# Variants of a minibinder against the RimM PRC barrel domain

The target is the PRC barrel domain of ribosome maturation factor RimM from Prosthecochloris aestuarii.

Target sequence: PPDTAYIHDLVGLRVLDEDCREIGVIRDVLKLPAHEVYEIAAGDKIVLVPAIEEFVVETDLEKGEMTIRRFDEF

Starting binder sequence: MSKEEKLKKLKKMLKRLKKQLKLVKKILKNSQENFIKETYMFVFIKEGPSEEDIEDFLEKSRIQIKFINILKELIEKLKEQIEETKEEIEELEQ

A model of the two together, with the target as the first chain:
């Protein structure tokens, strides 16, 4: 799939923890040469989460959801 | 796009980039402080760590360092984008 279409599909995804609790929503995707960083609106707070396996468990575009582990550390 | 519309767009982008840079710097500072605190607690306060405790500490530290380094890279990219945007504005305003 095209990288641009994939990025557009990510903005607006609901972000869940591993217990399926809704944490926030992806507001933006920031691109680096070797990484992407997700900007997540979590209540009144903005959180940055690198798109690496240590943090990102699963991205389900059909459900409009992304599951993140270790969110307490942000 | 007119010169005036392009300037307005660039100035809006510059404002957004500066706001993002400020946010990333705050997050980096907090992450570094947490790393230092957790390291101090493990090294100087925790008594009798098991092999498992040591392995868990090292893995968590590896992840924290990787996160910190990614934030530093993002800061450098944002600084570059800010400078490029400023130069573009200056060229149009001449």
């Amino acid at each position: 799939p095209p990288d641009t279409a994939y990025i557009h599909d990510l903005v607006g995804l609901r972000v869940l923890d591993e217990d399926c609790r809704e944490i926030g929503v992806i507001r933006d995707v920031l691109k680096l040469p070797a990484h992407e960083v997700y900007e997540i609106a979590a209540g009144d707070k903005i959180v940055l989460v690198p798109a690496i396996e240590e943090f990102v468990v699963e991205t389900d575009l059909e459900k409009g959801e992304m599951t993140i582990r270790r969110f307490d550390e942000f | 796009m007119s010169k005036e519309e392009k300037l307005k767009k660039l100035k809006k982008m510059l404002k957004r980039l500066k706001k993002q840079l400020k946010l990333v710097k705050k997050i980096l500072k907090n992450s570094q402080e947490n790393f230092i605190k957790e390291t101090y607690m493990f090294v100087f306060i925790k008594e009798g760590p098991s092999e498992e405790d040591i392995e868990d500490f090292l893995e968590k530290s590896r992840i924290q360092i990787k996160f910190i380094n990614i934030l530093k890279e993002l800061i450098e990219k944002l600084k570059e984008q800010i400078e490029e945007t400023k130069e573009e504005i200056e060229e149009l305003e001449q």

Every structure and every effect on binding described here is a computer prediction, not a measurement.

1. What does K66I, in the binder's second helix, do to the starting design, which serves as the first reference? It is predicted to weaken binding. K66 lies against target I52 and forms a salt bridge with target E54, whereas the isoleucine variant cannot be placed reliably on the target. Isoleucine offers a hydrocarbon surface but no charge, so losing the salt bridge is a likely cause. K66 stays.

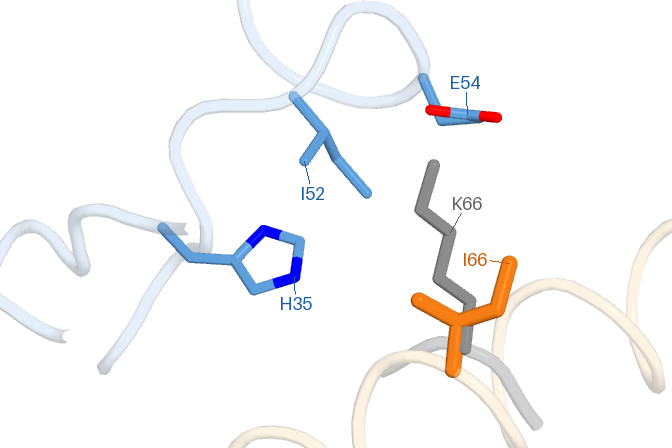
K66I beside target H35, I52 and E54, with the old side chain in gray, the new one in orange and target residues in blue. Each close-up shows one of several predicted models, with close polar atoms joined by dashes; a bond that most other predictions lack is treated as absent in the text.

2. How does L23F, in the first helix, compare with the reference? This variant is predicted to bind worse. Binder L23 rests on target I46, and with phenylalanine there, no dependable binding arrangement emerges. Both side chains are hydrophobic, which suggests that the trouble lies in the size or shape of the ring. The change is dropped.

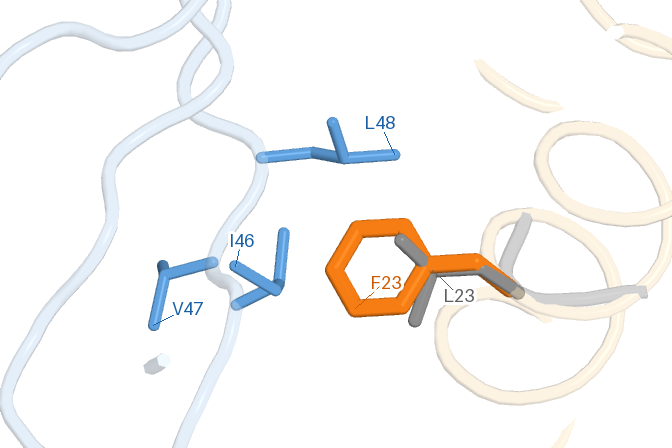
L23F near target I46, V47 and L48, with the variant laid onto the earlier design's pose.

3. What follows from L74W+K77D in the second helix? The pair is expected to hurt binding. Binder L74 nestles among target L30, L32 and V37, and binder K77 also touches L32; after the changes, the binder's position is uncertain. Tryptophan may crowd this hydrophobic patch, or aspartate may bring a charge too close to it, but the two effects cannot be separated. Neither change is kept.

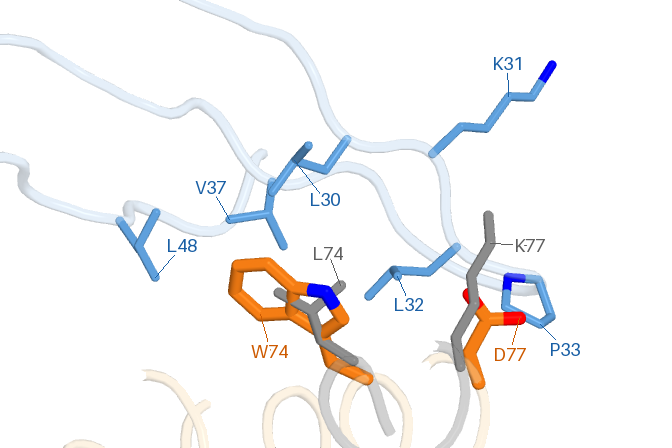
L74W+K77D with target L30, K31, L32, P33, V37 and L48.

4. Does adding a hydroxyl with F67Y, in the second helix, make a difference? It is predicted to strengthen binding greatly. Binder F67 contacts target P50 and F74. Tyrosine keeps these partners, reaches target L48 and F55, and forms a hydrogen bond to the L48 backbone. Elsewhere, binder Q20 gains a hydrogen bond to target D28, while binder K60 and L71 meet target E73 and L48, respectively. The hydroxyl probably anchors the ring by pairing with a polar backbone group within a hydrophobic surface. This variant becomes the reference.

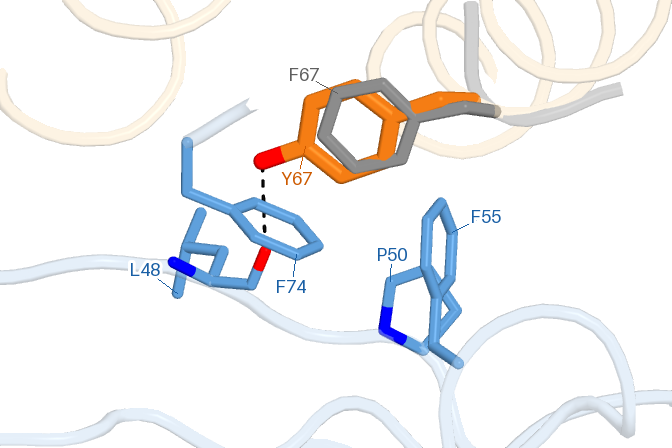
F67Y among target L48, P50, F55 and F74.

5. What is the effect of Q64R, about a turn earlier in the same helix? The variant is predicted to bind better. Binder Q64 has no steady partner on the target, and arginine only grazes target E73. Attraction between opposite charges may contribute, though so faint a contact does not fully explain the gain. R64 joins Y67 in the reference.

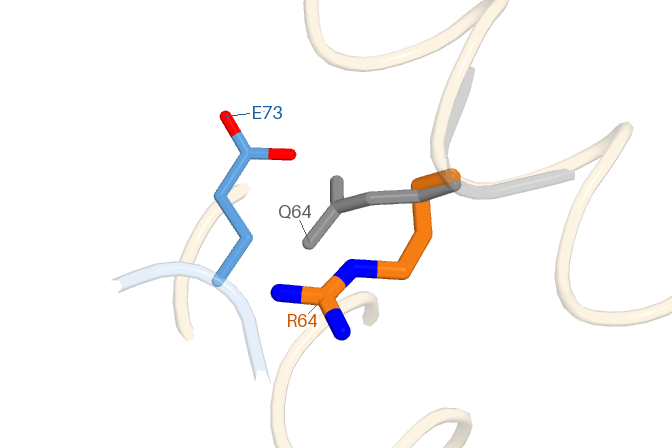
Q64R near target E73.

6. How does the binder fare with I70Y in its second helix? The change is predicted to impair binding severely. Binder I70 fits against target H35, P50 and I52. Tyrosine keeps H35 and P50 and adds a hydrogen bond to H35, but the binder shifts. Its R16 and Q20 gain contacts along target D28 to L30, while its R62 loses target E54 and its I63 loses target E54 and F55. The larger ring seems to fit only by displacing the helix, and I70 is retained.

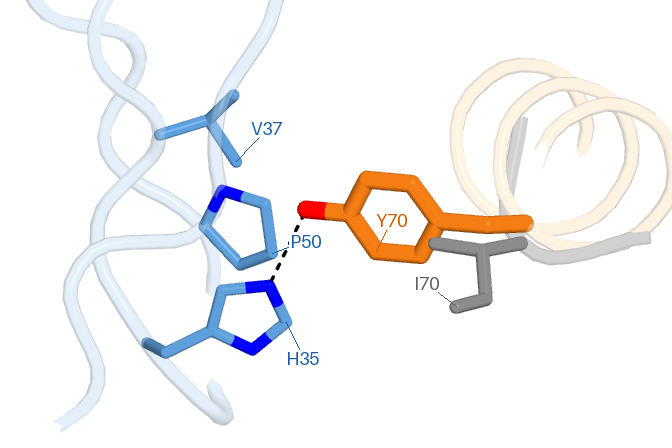
I70Y with target H35, V37 and P50, the old binder laid onto the new pose.

7. What about a small polar side chain at that position, with I70S? This variant is predicted to bind far worse. Where isoleucine covers target H35, P50 and I52, serine leaves the complex without a well-defined structure. Taken with the tyrosine result, this suggests that the site favors a medium-sized hydrophobic side chain. The reference is unchanged.

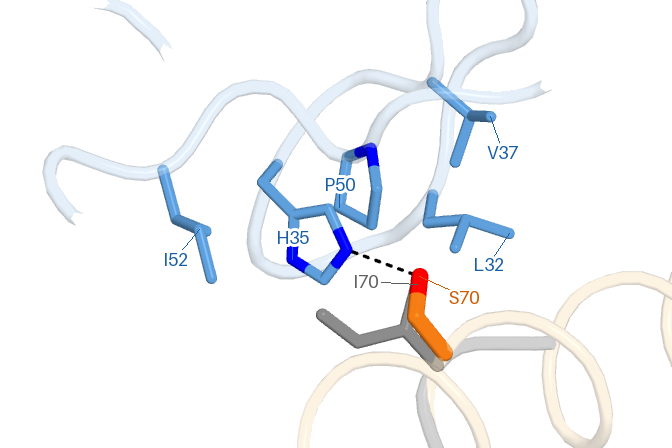
I70S beside target L32, H35, V37, P50 and I52.

8. What happens with I63M+L71F, both in the second helix? Together they are predicted to diminish binding sharply. Binder I63 touches target E54, F55 and R70, and methionine gives up R70. Binder L71 touches target L48, and phenylalanine adds target V37 and P50. The salt bridge from binder R62 to target E54 disappears, as does a hydrogen bond from binder K77 to the backbone of target K31. Altered packing may unsettle the helix, though neither change can be blamed alone. Both are discarded.

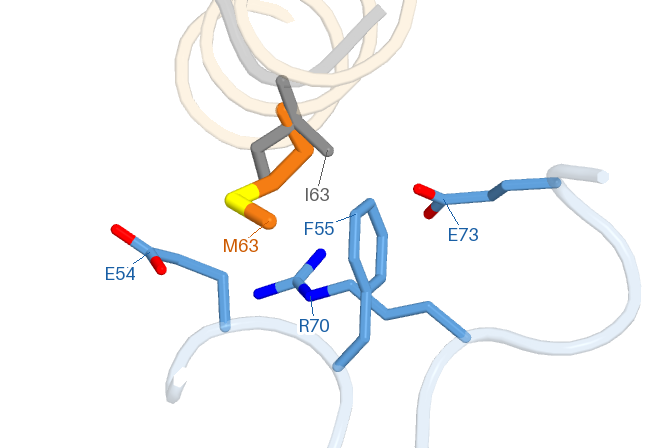
I63M with target E54, F55, R70 and E73.

9. How does L71R affect the reference? It is expected to hurt binding badly. Binder L71 leans on target L48, and the arginine variant finds no convincing seat on the target. A plausible reason is the cost of partly burying a charge against a hydrophobic side chain. L71 remains.

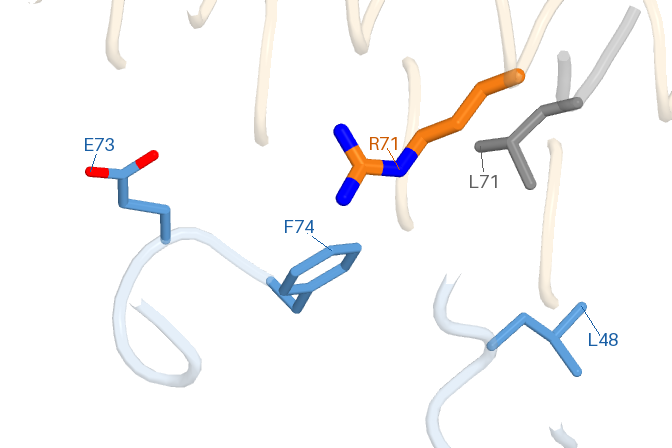
L71R near target L48, E73 and F74.

10. What does an aromatic ring do in I63F? It is predicted to weaken binding. The side chain keeps target F55 but trades target E54 and R70 for E73 and F74. Binder R62 loses its salt bridge to target E54, binder K66 leaves target I52, and binder Y67 exchanges target F55 for L48. Binder E59 also comes close to the like charge of target E54. These disturbances apparently outweigh a new salt bridge between binder R16 and target D28, and I63 stays.

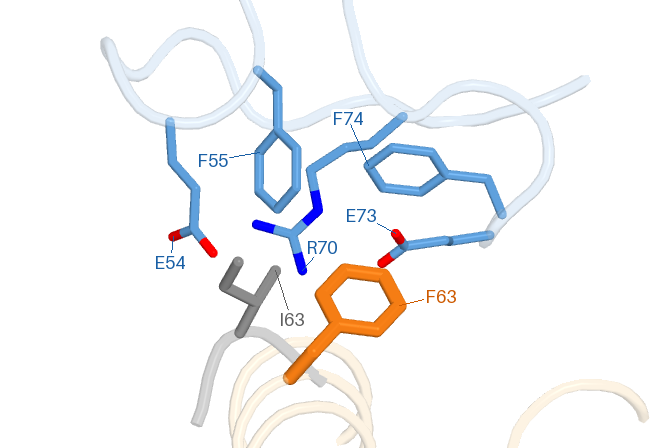
I63F among target E54, F55, R70, E73 and F74.

11. What comes of E38R+K77V, with one change in each helix? The combination is predicted to boost binding. Binder E38 has no lasting target contact, whereas arginine forms a salt bridge with target E73. Valine keeps lysine's contact with target L32 but not its hydrogen bond to the target K31 backbone. Binder R16 and R64 gain salt bridges to target D28 and E73, respectively, while binder I63 loses target E54 and binder I70 loses target I52. Better charge pairing may explain the gain, but neither change is tested alone. Both enter the reference.

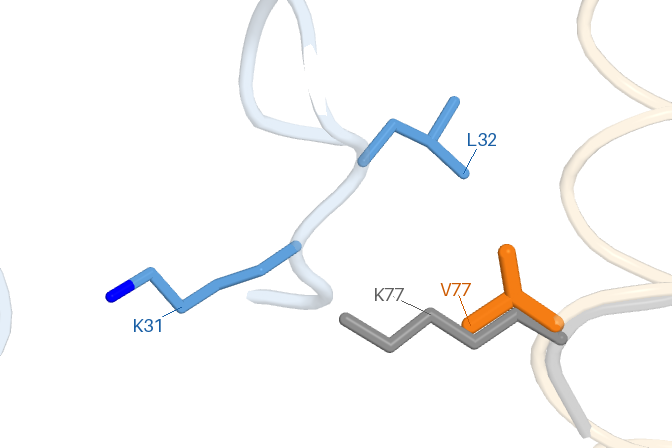
K77V beside target K31 and L32.

12. With R38 and V77 in place, how does I63F perform? It is predicted to impair binding greatly. Isoleucine now contacts target F55 and R70, and phenylalanine again keeps F55 while leaving R70 for target E73 and F74. The ring may suit this space less well than a compact branched side chain, but the contacts do not explain why the penalty is larger here. The change is rejected.

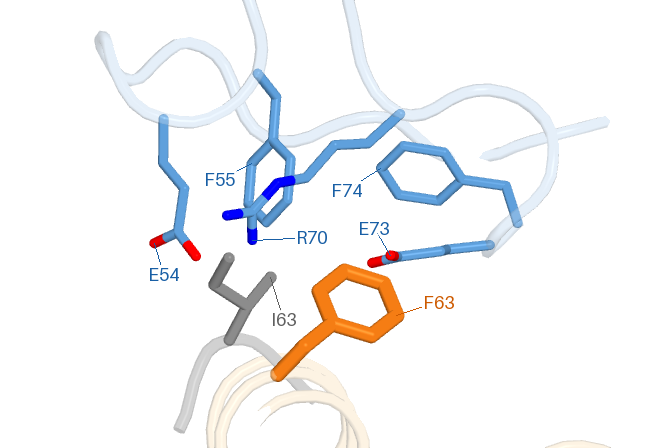
I63F with target E54, F55, R70, E73 and F74.

13. Does exchanging one positive side chain for another in R64K matter? Predicted binding stays about the same. Like arginine, lysine forms a salt bridge with target E73 and a hydrogen bond to its backbone. It also lies against that residue, and binder I63 regains target E54. The two side chains seem to do the same job, and the reference keeps R64.

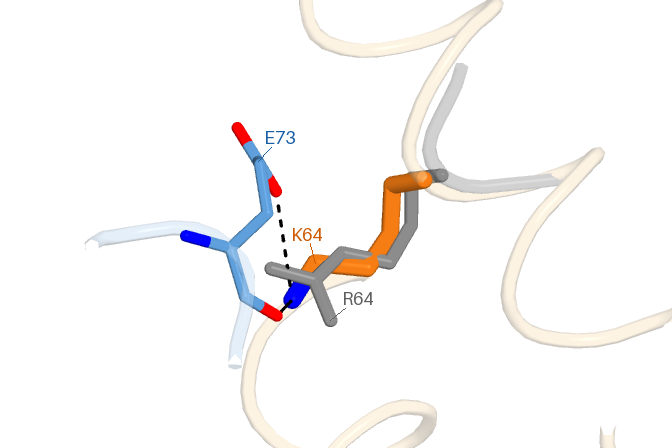
R64K next to target E73.

14. What is the result of Y67E? The variant is predicted to bind much worse. Binder Y67 forms a hydrogen bond to the target L48 backbone and sits against target P50, F55 and F74; glutamate retains only P50. Binder R16 and R38 lose their salt bridges and binder R64 its hydrogen bond to the target backbone, although binder I63 regains target E54. A charged group is probably a poor substitute for a ring on this hydrophobic surface. Y67 is retained.

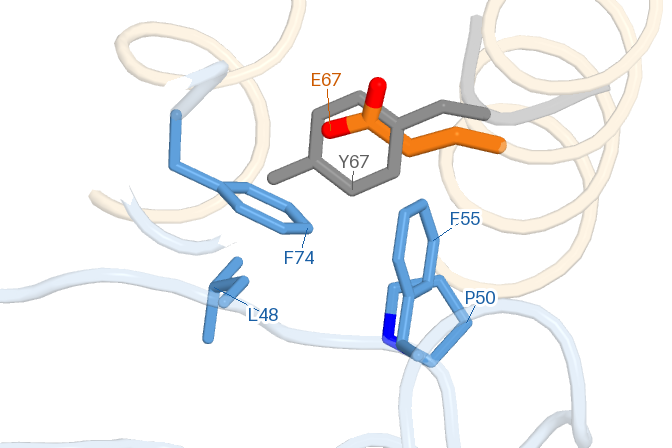
Y67E among target L48, P50, F55 and F74.

15. How does R64H compare with the reference? It is expected to leave binding essentially unchanged. Histidine gives up arginine's bonds to target E73 and rests on target F74. Binder R38 also loses its salt bridge, and binder I63 trades target R70 for E54. Meanwhile, binder S31 forms a hydrogen bond to the target F74 backbone and binder N34 meets target E73. Gains and losses appear to cancel, and R64 stays.

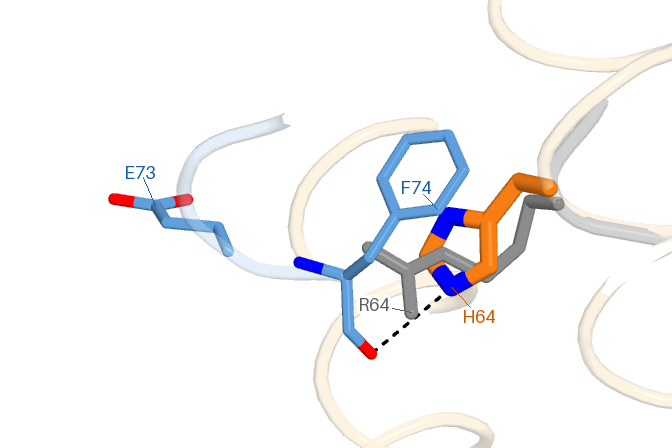
R64H near target E73 and F74.

16. What does R16K+R62Y do, with one change in the first helix and one in the second? Little difference in binding is predicted. Lysine preserves the salt bridge from binder position 16 to target D28. Tyrosine replaces the salt bridge from binder R62 to target E54 with a glancing contact, and binder I63 regains E54. This suggests that the R62 salt bridge is dispensable, at least in this pairing. Neither change is adopted.

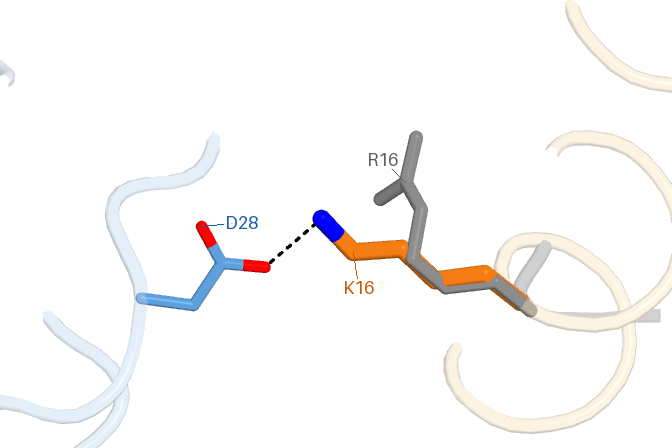
R16K beside target D28.

17. How does the binder respond to R64Y? It is predicted to bind about as well as the reference. Tyrosine replaces arginine's salt bridge and backbone bond at target E73 with a hydrogen bond to that residue and packing along target F71, D72 and E73. Binder N34 also bonds to target E73, and binder I63 and Y67 reach target F71, while binder R38 loses its salt bridge and I63 leaves target R70. New packing and hydrogen bonds seem to offset the lost charge pairs. The reference stands.

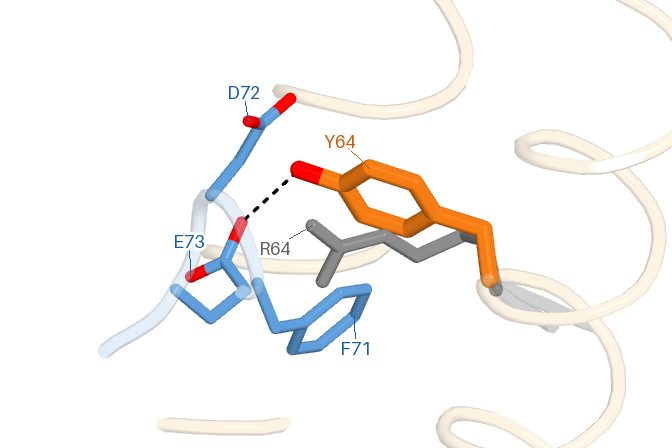
R64Y with target F71, D72 and E73.

18. What is the effect of L23Y+Y67W? The pair is predicted to diminish binding. At binder position 23, tyrosine touches target I46 just as leucine does. At position 67, tryptophan lies on target V37, L48 and P50, giving up target F55 and F74 and the hydrogen bond to the L48 backbone. Binder N34 and R38 engage target D72, but binder R38 and R64 lose bonds to target E73, and binder I63 leaves target R70. Loss of the tyrosine anchor is a plausible cause, though a ring at position 23 may also contribute, as L23F suggests. Neither change is kept.

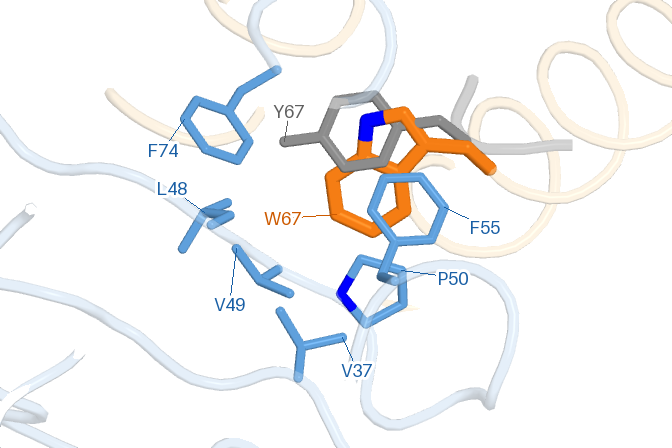
Y67W among target V37, L48, V49, P50, F55 and F74.

The best design overall is variant 11, which carries E38R+Q64R+F67Y+K77V and is predicted to bind far better than the starting design.

Final binder sequence: MSKEEKLKKLKKMLKRLKKQLKLVKKILKNSQENFIKRTYMFVFIKEGPSEEDIEDFLEKSRIRIKYINILKELIEVLKEQIEETKEEIEELEQ

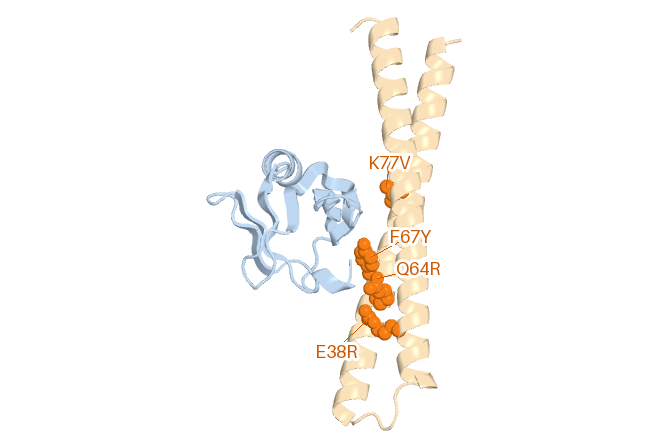
The whole final complex, with the target in pale blue, the binder in pale orange and the side chains that differ from the start as orange spheres.

The predictions favor a binder whose second helix lays closely fitted side chains across the target's hydrophobic surface. The clearest preference is for tyrosine at binder position 67, covering target P50, F55 and F74 while bonding to the L48 backbone. Around it, medium-sized aliphatic residues are favored: binder I63 on target F55, I70 on target H35 and P50, L71 near target L48, and L74 on target L30, L32 and V37. The evidence for L74 comes only from a paired change. From the first helix, binder L23 covers target I46, and the untested V24 and I27 cover target L48.

Around this core, the predictions favor positive side chains facing the target's acidic residues, most clearly binder K66 at target E54, with R16 at target D28 and R38 at target E73 also present in the best design. Binder position 64 accepts arginine, lysine, histidine or tyrosine about equally, position 62 appears tolerant, and valine serves at 77 alongside R38. The changes to avoid are rings at binder positions 23, 63 and 70, a small polar residue at 70, a charge such as glutamate at 67 or arginine at 71, and removal of the charge at 66.